Designing a minibinder against adenine phosphoribosyltransferase

The target is adenine phosphoribosyltransferase, a purine salvage enzyme, from Acidothermus cellulolyticus. The site combines loops with short stretches of strand and helix, and the binder is a helical miniprotein of 79 residues.

Target sequence: MPPADIGELVAAHIRDIPDYPSPGIVFKDITPLLAEPAVFAAVVDALVRDYQHGTVDKVVGIEARGFIVAAPVAYHLGAGFVPMRKKGKLPYRTLETSYALEYGTATIEVHVDAFRPGDRVLVVDDVLATGGTAAAALELIDQASAKAVGLSFLIELSALGGRSRLPASMVRSLLRV

Starting binder: SRKEEEDRRIISIATVNTKGKGDKEKRRILKKAIAGIKELFKENKYMQKLVAKMERYLKRGRFEDIEEIQQALAFYAAL

This is the structural model for those sequences.
């Protein structure tokens, strides 16, 4: 059963790990959220809430932790799951975008046959940071002649301003920190 | 790899310690960190917008806002 404030539930089940993996970082570990059945169910329910079953054709998950939440969202919506990964990680033929992601030279890829033209696509990931990865995902969807209908995230790092790089009406975040 | 080296550079630059220091020393430390990020991402337009934001915070003495951005970058680089 989803709580009245999903953001509070998410925040309560993220473990802050100081100085991991290096001194000066406070790492936000989502494994307590994933491990508790009622919490995990509430998170998935919250991510699907704005979308009716049968109105989304594909759910894109972005590697690596985005796969974990995107797959059950796809299942609940009656949609297919489509992974997007860094260049060289997907087997078979891929489409790619060549611009820098958040702060690296990495390229993301999707299979050439992942979408049919006109597919209604929901993007799901664990973290919205500077928005570079999310913008690249939208570009690949557009290249495939599919239509992005939304982007949903567990955690938004508001200080990095990634939301401003994306269509404002399409972005949903469960917890904005 | 190049990506891993960039992640290490971001973490090193962005995890500076200003705890217990006065405003003059905090300003010096954060200015150096901002300059490092600026150089590392000199060809990334989106990162330069973030750098400009941190530079404006620095001029206004808003050190905690800079530290929040840097912590978020370091956390994301560690994922």
């Amino acid at each position: 059963m989803p709580p009245a404030d999903i953001g509070e539930l998410v925040a309560a089940h993220i473990r802050d790990i100081p100085d991991y993996p290096s001194p000066g970082i406070v790492f936000k570990d989502i494994t307590p959220l994933l491990a508790e059945p009622a919490v995990f169910a509430a998170v998935v329910d919250a991510l699907v809430r704005d979308y009716q079953h049968g109105t989304v054709d594909k759910v894109v998950g972005i590697e690596a932790r985005g796969f974990i939440v995107a797959a059950p969202v796809a299942y609940h919506l009656g949609a297919g799951f489509v992974p997007m990964r860094k260049k060289g990680k997907l087997p078979y033929r891929t489409l790619e975008t060549s611009y820098a992601l958040e702060y690296g030279t990495a390229t993301i890829e999707v299979h050439v046959d992942a979408f049919r033209p006109g597919d209604r696509v929901l993007v799901v990931d664990d973290v919205l940071a500077t928005g570079g990865t999310a913008a690249a995902a939208l570009e690949l969807i557009d290249q495939a002649s599919a239509k992005a209908v939304g982007l949903s995230f567990l955690i938004e790092l508001s200080a990095l301003g990634g939301r401003s790089r994306l269509p404002a009406s399409m972005v949903r975040s469960l917890l904005r920190v | 790899s190049r990506k891993e080296e960039e992640d290490r550079r971001i973490i090193s630059i962005a995890t500076v310690n200003t705890k217990g220091k006065g405003d003059k020393e905090k300003r010096r430390i954060l200015k150096k960190a901002i300059a490092g990020i600026k150089e590392l991402f000199k060809e990334n337009k989106y990162m330069q917008k973030l750098v400009a934001k941190m530079e404006r915070y620095l001029k206004r003495g808003r050190f905690e806002d800079i530290e929040e951005i840097q912590q978020a970058l370091a956390f994301y680089a560690a994922l």

All structures and binding effects here are computed, not measured in a laboratory. At the start, binder helix 4 lies against the target's Phe27, Val127, Leu157 and Leu160. Helix 1 reaches the target loops carrying Ile25 and Tyr103, and helix 3 meets target Leu160 and Arg165. Each round is compared with the parent sequence, meaning the best design so far, and substitutions are always in the binder.

1. E68K and Y76K put two lysines on helix 4. Glu68 rests on target Ala159, while Tyr76 touches target Glu102, Tyr103, Val127 and Ala129. The pair is predicted to be beneficial and is carried forward. Lys68 still meets Ala159, Lys76 keeps only Ala129, and binder Lys3 no longer sits near the like-charged target Lys86. With packing reduced, the gain may be electrostatic, though neither substitution can be credited alone.

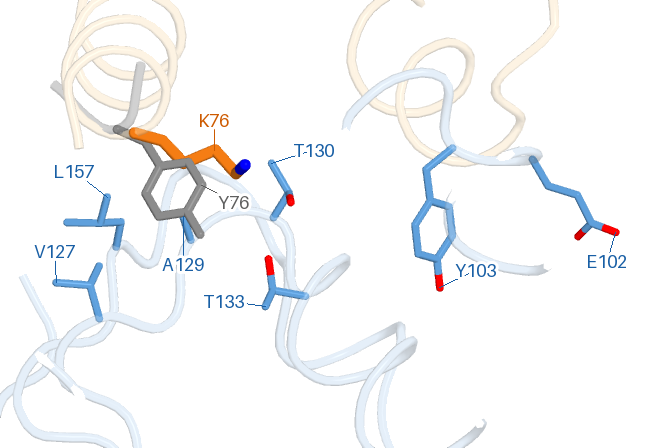
Y76K near target Glu102, Tyr103, Val127 and Ala129, with the old side chain gray, the new one orange and target residues blue. Only one of the repeated predictions is pictured each time, with dashes for its possible hydrogen bonds; the text counts only contacts that most of the models share.

2. T15M replaces a helix 1 threonine touching target Gly24, and F75Y adds a hydroxyl to a helix 4 ring lying against target Phe27, Lys28, Val127 and Leu157. The variant is a much poorer predicted binder and is dropped. It cannot be placed reliably on the target. Burying a hydroxyl among mostly nonpolar groups could be costly, but so could the longer methionine.

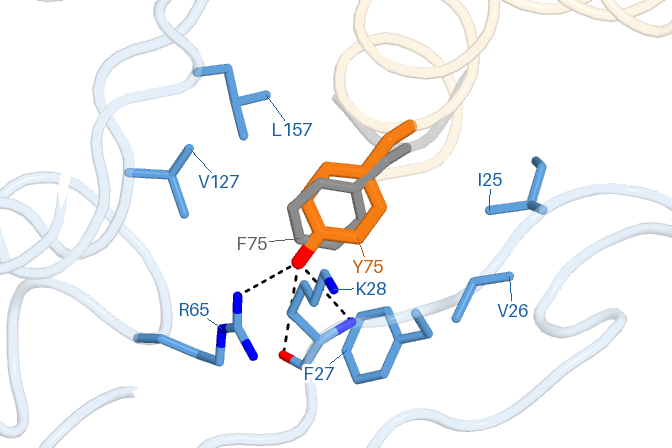
F75Y with target Phe27, Lys28, Val127 and Leu157.

3. Y46F and Q48M both alter helix 3. Tyr46 touches target Thr130 and Arg165 and hydrogen-bonds to the backbone of Leu160, whereas Gln48 has no consistent partner. Together they are predicted to stabilize the complex, and both join the parent sequence. Phe46 gives up the hydrogen bond, keeps Thr130 and Arg165, and adds target Gly161 and Gly162. The ring may settle more easily without its hydroxyl, although Met48, still away from the target, could help indirectly.

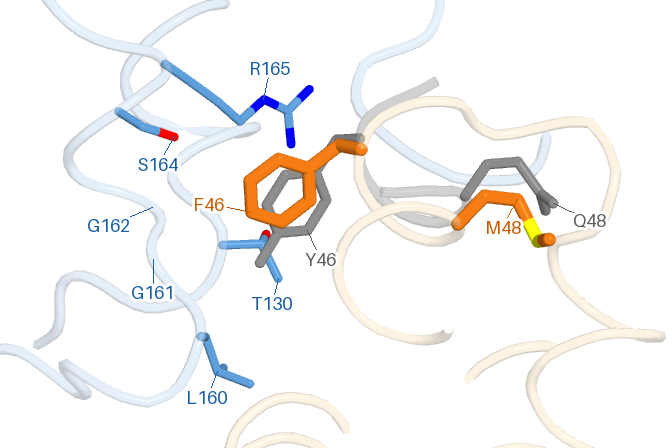
Y46F and Q48M, shown with target Thr130, Gly161, Gly162 and Arg165.

4. F46I replaces that ring against target Thr130, Gly161, Gly162 and Arg165, while M47L changes a neighbor that only grazes Thr130. The combination is predicted to be strongly deleterious, so the parent sequence stays. No dependable model of the complex emerges, leaving it unclear which branched side chain is responsible.

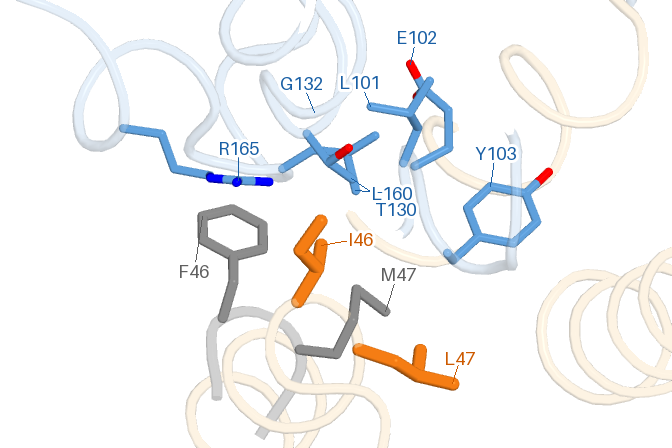
F46I and M47L with target Tyr103, Thr130, Leu160 and Arg165.

5. A72I enlarges a helix 4 alanine facing target Leu157 and Leu160, and F75Q puts an amide where the ring meets target Phe27, Lys28, Val127 and Leu157. This design underperforms badly in silico and is discarded. Its position on the target is uncertain, but crowding at 72 and lost hydrophobic surface at 75 are both plausible causes.

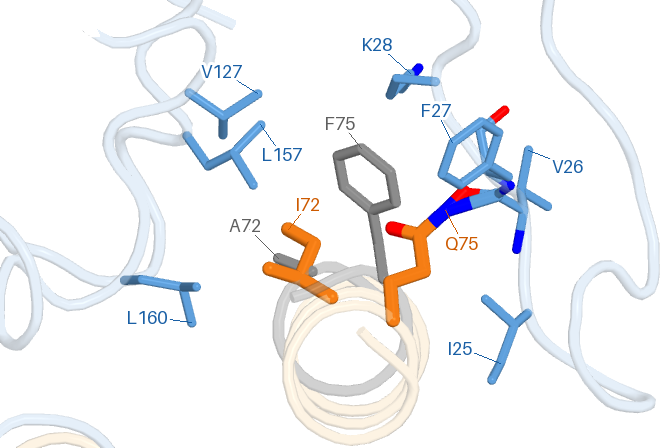
F75Q and A72I with target Phe27, Val127, Leu157 and Leu160.

6. T15M, at the contact with target Gly24, now comes with A78V, where the end of helix 4 touches target Pro21 and Ile25. The prediction is that the pair is very harmful, and neither is kept. There is no trustworthy bound structure to inspect. Sharing T15M with round 2 casts suspicion on the methionine without isolating it.

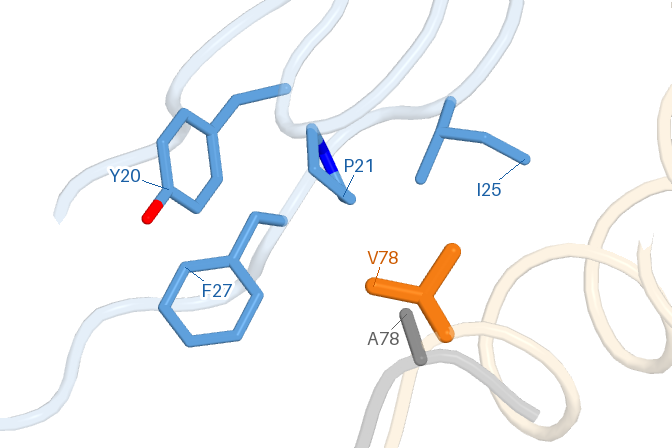
A78V with target Tyr20, Pro21, Ile25 and Phe27.

7. N44F changes a loop residue that brushes target Glu102 and Tyr103, and A78L lengthens the side chain facing target Pro21 and Ile25. The result is a far poorer predicted binder and is set aside. No clear binding arrangement is found. Either larger side chain might need more room than these loops allow.

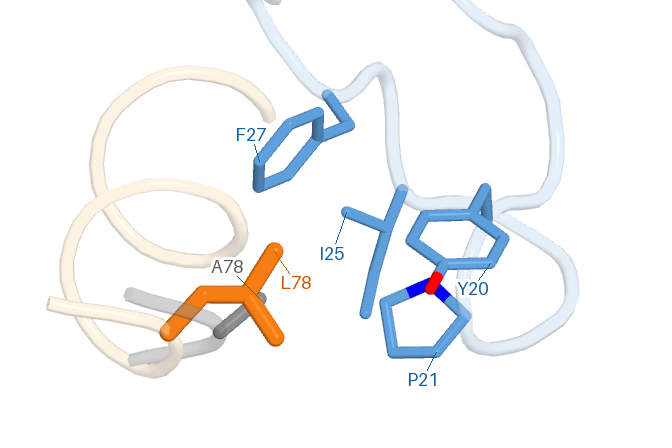
A78L beside target Tyr20, Pro21, Ile25 and Phe27.

8. I11V on helix 1 and A78G on helix 4 trim two side chains that touch target Ile25, with Ala78 also reaching Pro21. They are predicted to destabilize the complex greatly and are not retained. The variant has no reliable placement. Both remove nonpolar surface, and glycine may also fray the end of the helix.

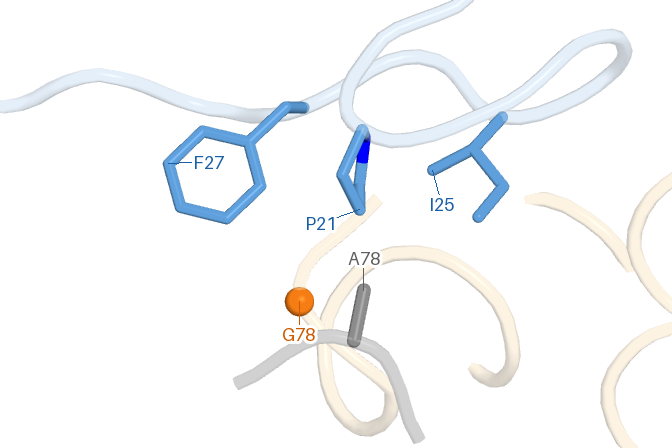
A78G, with the variant laid onto the earlier design's pose beside target Pro21, Ile25 and Phe27.

9. I11M alone swaps the branched side chain on target Ile25 for a flexible, unbranched one. It is predicted to be strongly deleterious, so Ile11 remains. Met11 touches both Pro21 and Ile25 of the target, and the surrounding contacts shift: binder Thr15 and Ala74 pick up Ile25, binder Ala78 trades Ile25 for Phe27, and binder Phe75 loses Val127. The new contacts may come at the expense of how helix 4 sits.

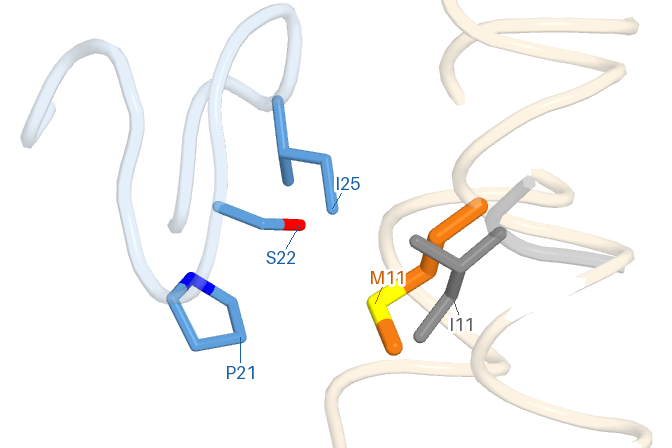
I11M with target Pro21, Ser22 and Ile25.

10. D7L replaces a helix 1 aspartate that began by hydrogen-bonding to target Tyr103 but has no lasting contact in the parent sequence. The variant outperforms its parent in silico and takes its place. Leu7 lies against Tyr103, as does binder Glu4. Binder Arg8 takes over target Ile25 from Ile11, and binder Ser12 hydrogen-bonds to the backbone of target Pro23. Leucine probably suits both the aromatic neighbor and the helix better than aspartate.

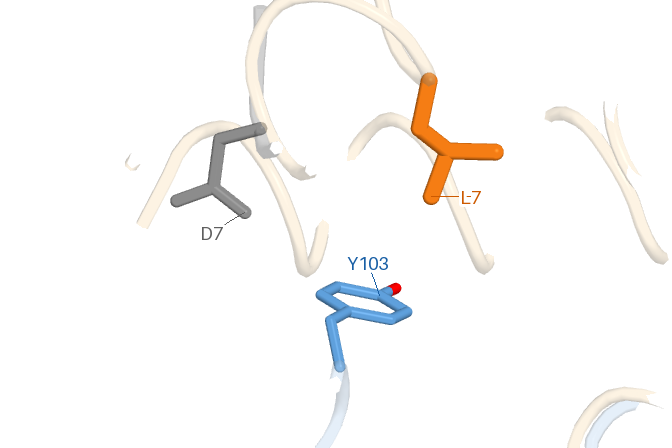
D7L beside target Tyr103, with the old binder laid onto the new pose.

11. S12V removes the hydroxyl bonded to target Pro23, and K76T shortens a lysine that now touches target Glu102, Tyr103 and Ala129. A large destabilization of the complex is predicted, and both are dropped. Val12 meets target Ile25 instead, and Thr76 reaches only Ala129. A new hydrogen bond from binder Lys53 to the backbone of target Ala159 apparently cannot offset losing the serine's bond, the positive charge near Glu102, or both.

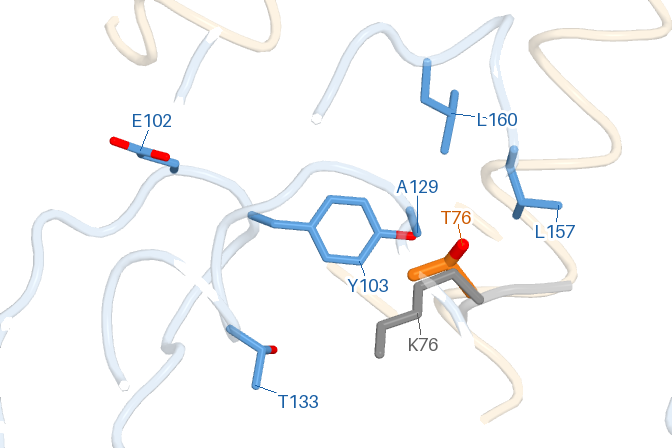
K76T with target Glu102, Tyr103 and Ala129.

12. S1Y changes the binder's first residue, which touches and hydrogen-bonds to target Thr105. The substitution is predicted to be harmful, and serine stays. Tyr1 finds no stable partner, suggesting that a small polar residue fits this edge better than a large ring.

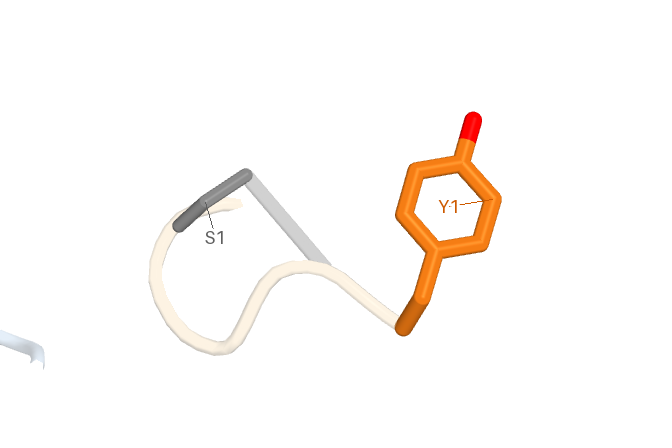
S1Y, with the old binder laid onto the new pose and no target residue close enough to be drawn.

13. I69M alters a helix 4 residue resting on target Ala159. It is predicted to be neutral, and the parent sequence is unchanged. Met69 makes the same contact, so either nonpolar shape seems adequate.

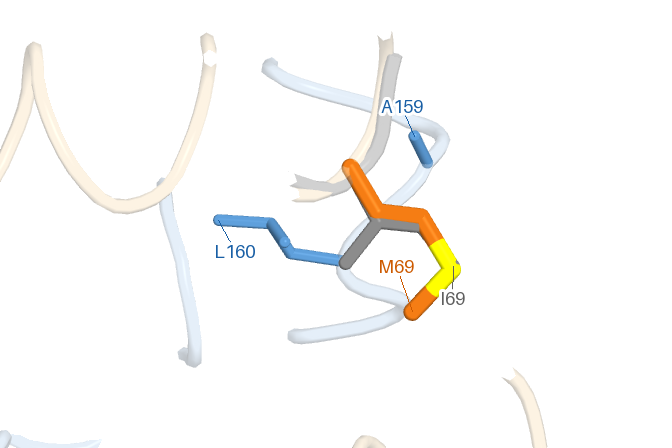
I69M with target Ala159 and Leu160.

14. L7V shortens the side chain on target Tyr103, while A78T enlarges the alanine now touching target Pro21 and Phe27. The pair is predicted to be harmless but brings no gain and is not adopted. Val7 loses its contact, and Thr78 keeps both of alanine's. Unless the effects cancel, the Leu7 contact is dispensable and position 78 has some spare room. Round 10 may therefore owe something to simply removing aspartate.

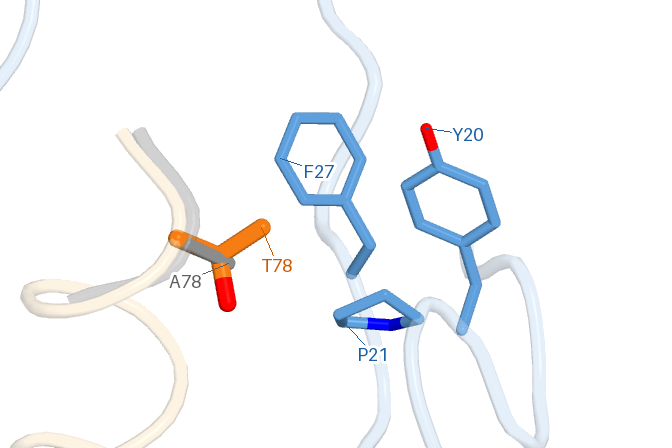
A78T with target Tyr20, Pro21 and Phe27.

15. F46V puts a small branched residue in place of the ring, which now contacts target Thr130 and Arg165. The predicted effect is neutral, and Phe46 stays. Val46 holds both contacts, so an aromatic ring appears unnecessary. This makes M47L the likelier problem in round 4, although valine and isoleucine need not behave alike.

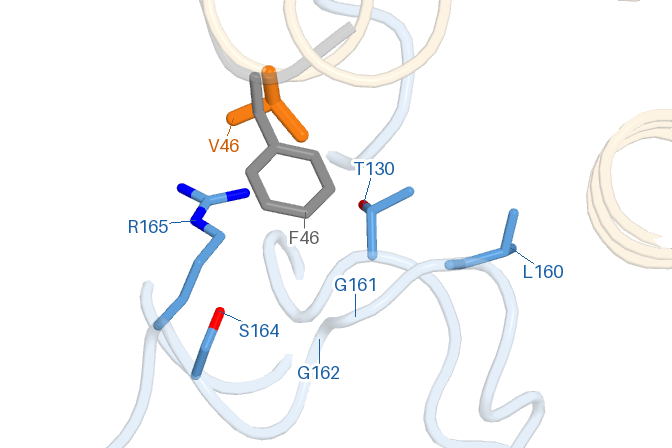
F46V with target Thr130, Leu160 and Arg165.

16. F46Y restores the hydroxyl near target Thr130 and Arg165, and K76F replaces the lysine on target Glu102, Tyr103 and Ala129. This variant underperforms in silico and is not kept. Tyr46 hydrogen-bonds to the target backbone at Leu160 and Gly161, and Phe76 adds target Val127 while binder Phe75 loses it. The extra contacts do not explain the outcome. Stripping water from the hydroxyl or losing the charge near Glu102 might, which would fit rounds 1 and 3.

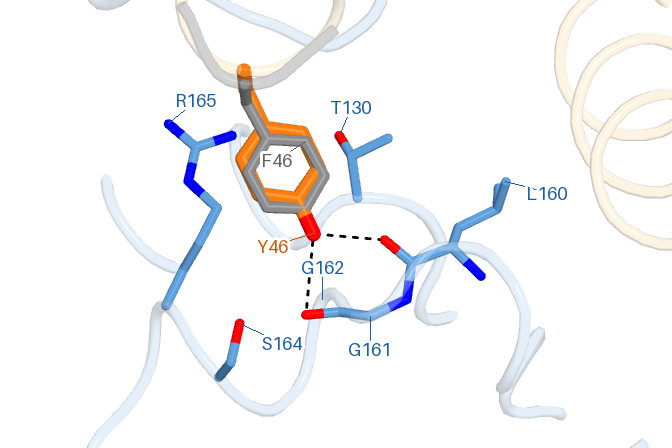
F46Y with target Thr130, Leu160, Gly161 and Arg165.

17. F46W enlarges the ring against target Thr130 and Arg165, and K53I replaces a helix 3 lysine in marginal contact with target Ala159. The design is a poorer predicted binder and is dropped. Trp46 retains only Arg165, and Ile53 has no consistent contact. The indole may be too bulky to sit against Thr130, though losing the lysine could also matter.

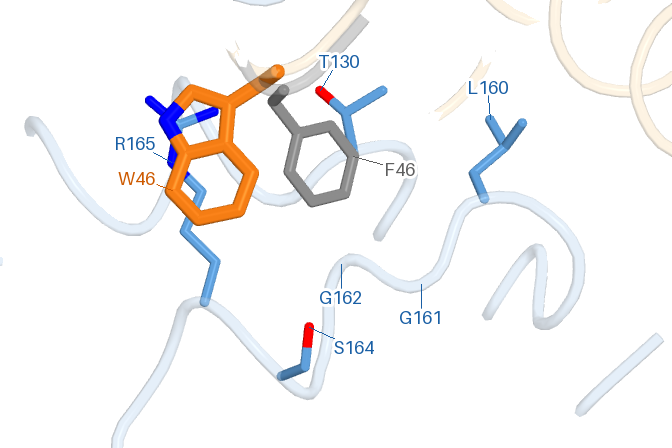
F46W with target Thr130, Gly162 and Arg165.

The best design comes from round 10 and carries D7L, Y46F, Q48M, E68K and Y76K. It is a far better predicted binder than the starting design, with a confidently modelled interface.

Final binder: SRKEEELRRIISIATVNTKGKGDKEKRRILKKAIAGIKELFKENKFMMKLVAKMERYLKRGRFEDIEKIQQALAFKAAL

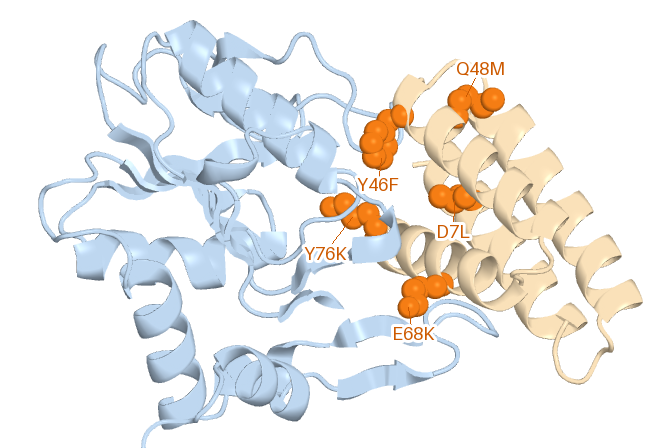
The final complex, with the target pale blue, the binder pale orange and the side chains that differ from the start as orange spheres.

The predictions favor a largely nonpolar helix 4 as the center of the interface, with binder Ala72 on target Leu157 and Leu160, and binder Phe75 and Leu79 on target Phe27 and Val127. Beside them, binder Gln71 hydrogen-bonds to the target backbone. Lysines at 68 and 76 are favored as a pair, the latter lying near target Glu102, while position 69 accepts isoleucine or methionine. On helix 3, position 46 suits phenylalanine or valine against target Thr130 and Arg165. Toward the binder's N-terminus, the preference is for a nonpolar residue at 7, isoleucine at 11, and hydrogen-bonding serines at 1 and probably 12.

The clearest substitutions to avoid are I11M and S1Y, each predicted to be harmful alone. Evidence from pairs also argues against methionine at 15, leucine at 47, bulk at 44 or 72, polar groups at 75, tyrosine or tryptophan at 46, and replacing Lys76. At 78, alanine and threonine are the supported choices, since glycine, valine and leucine appear only in much poorer predicted binders.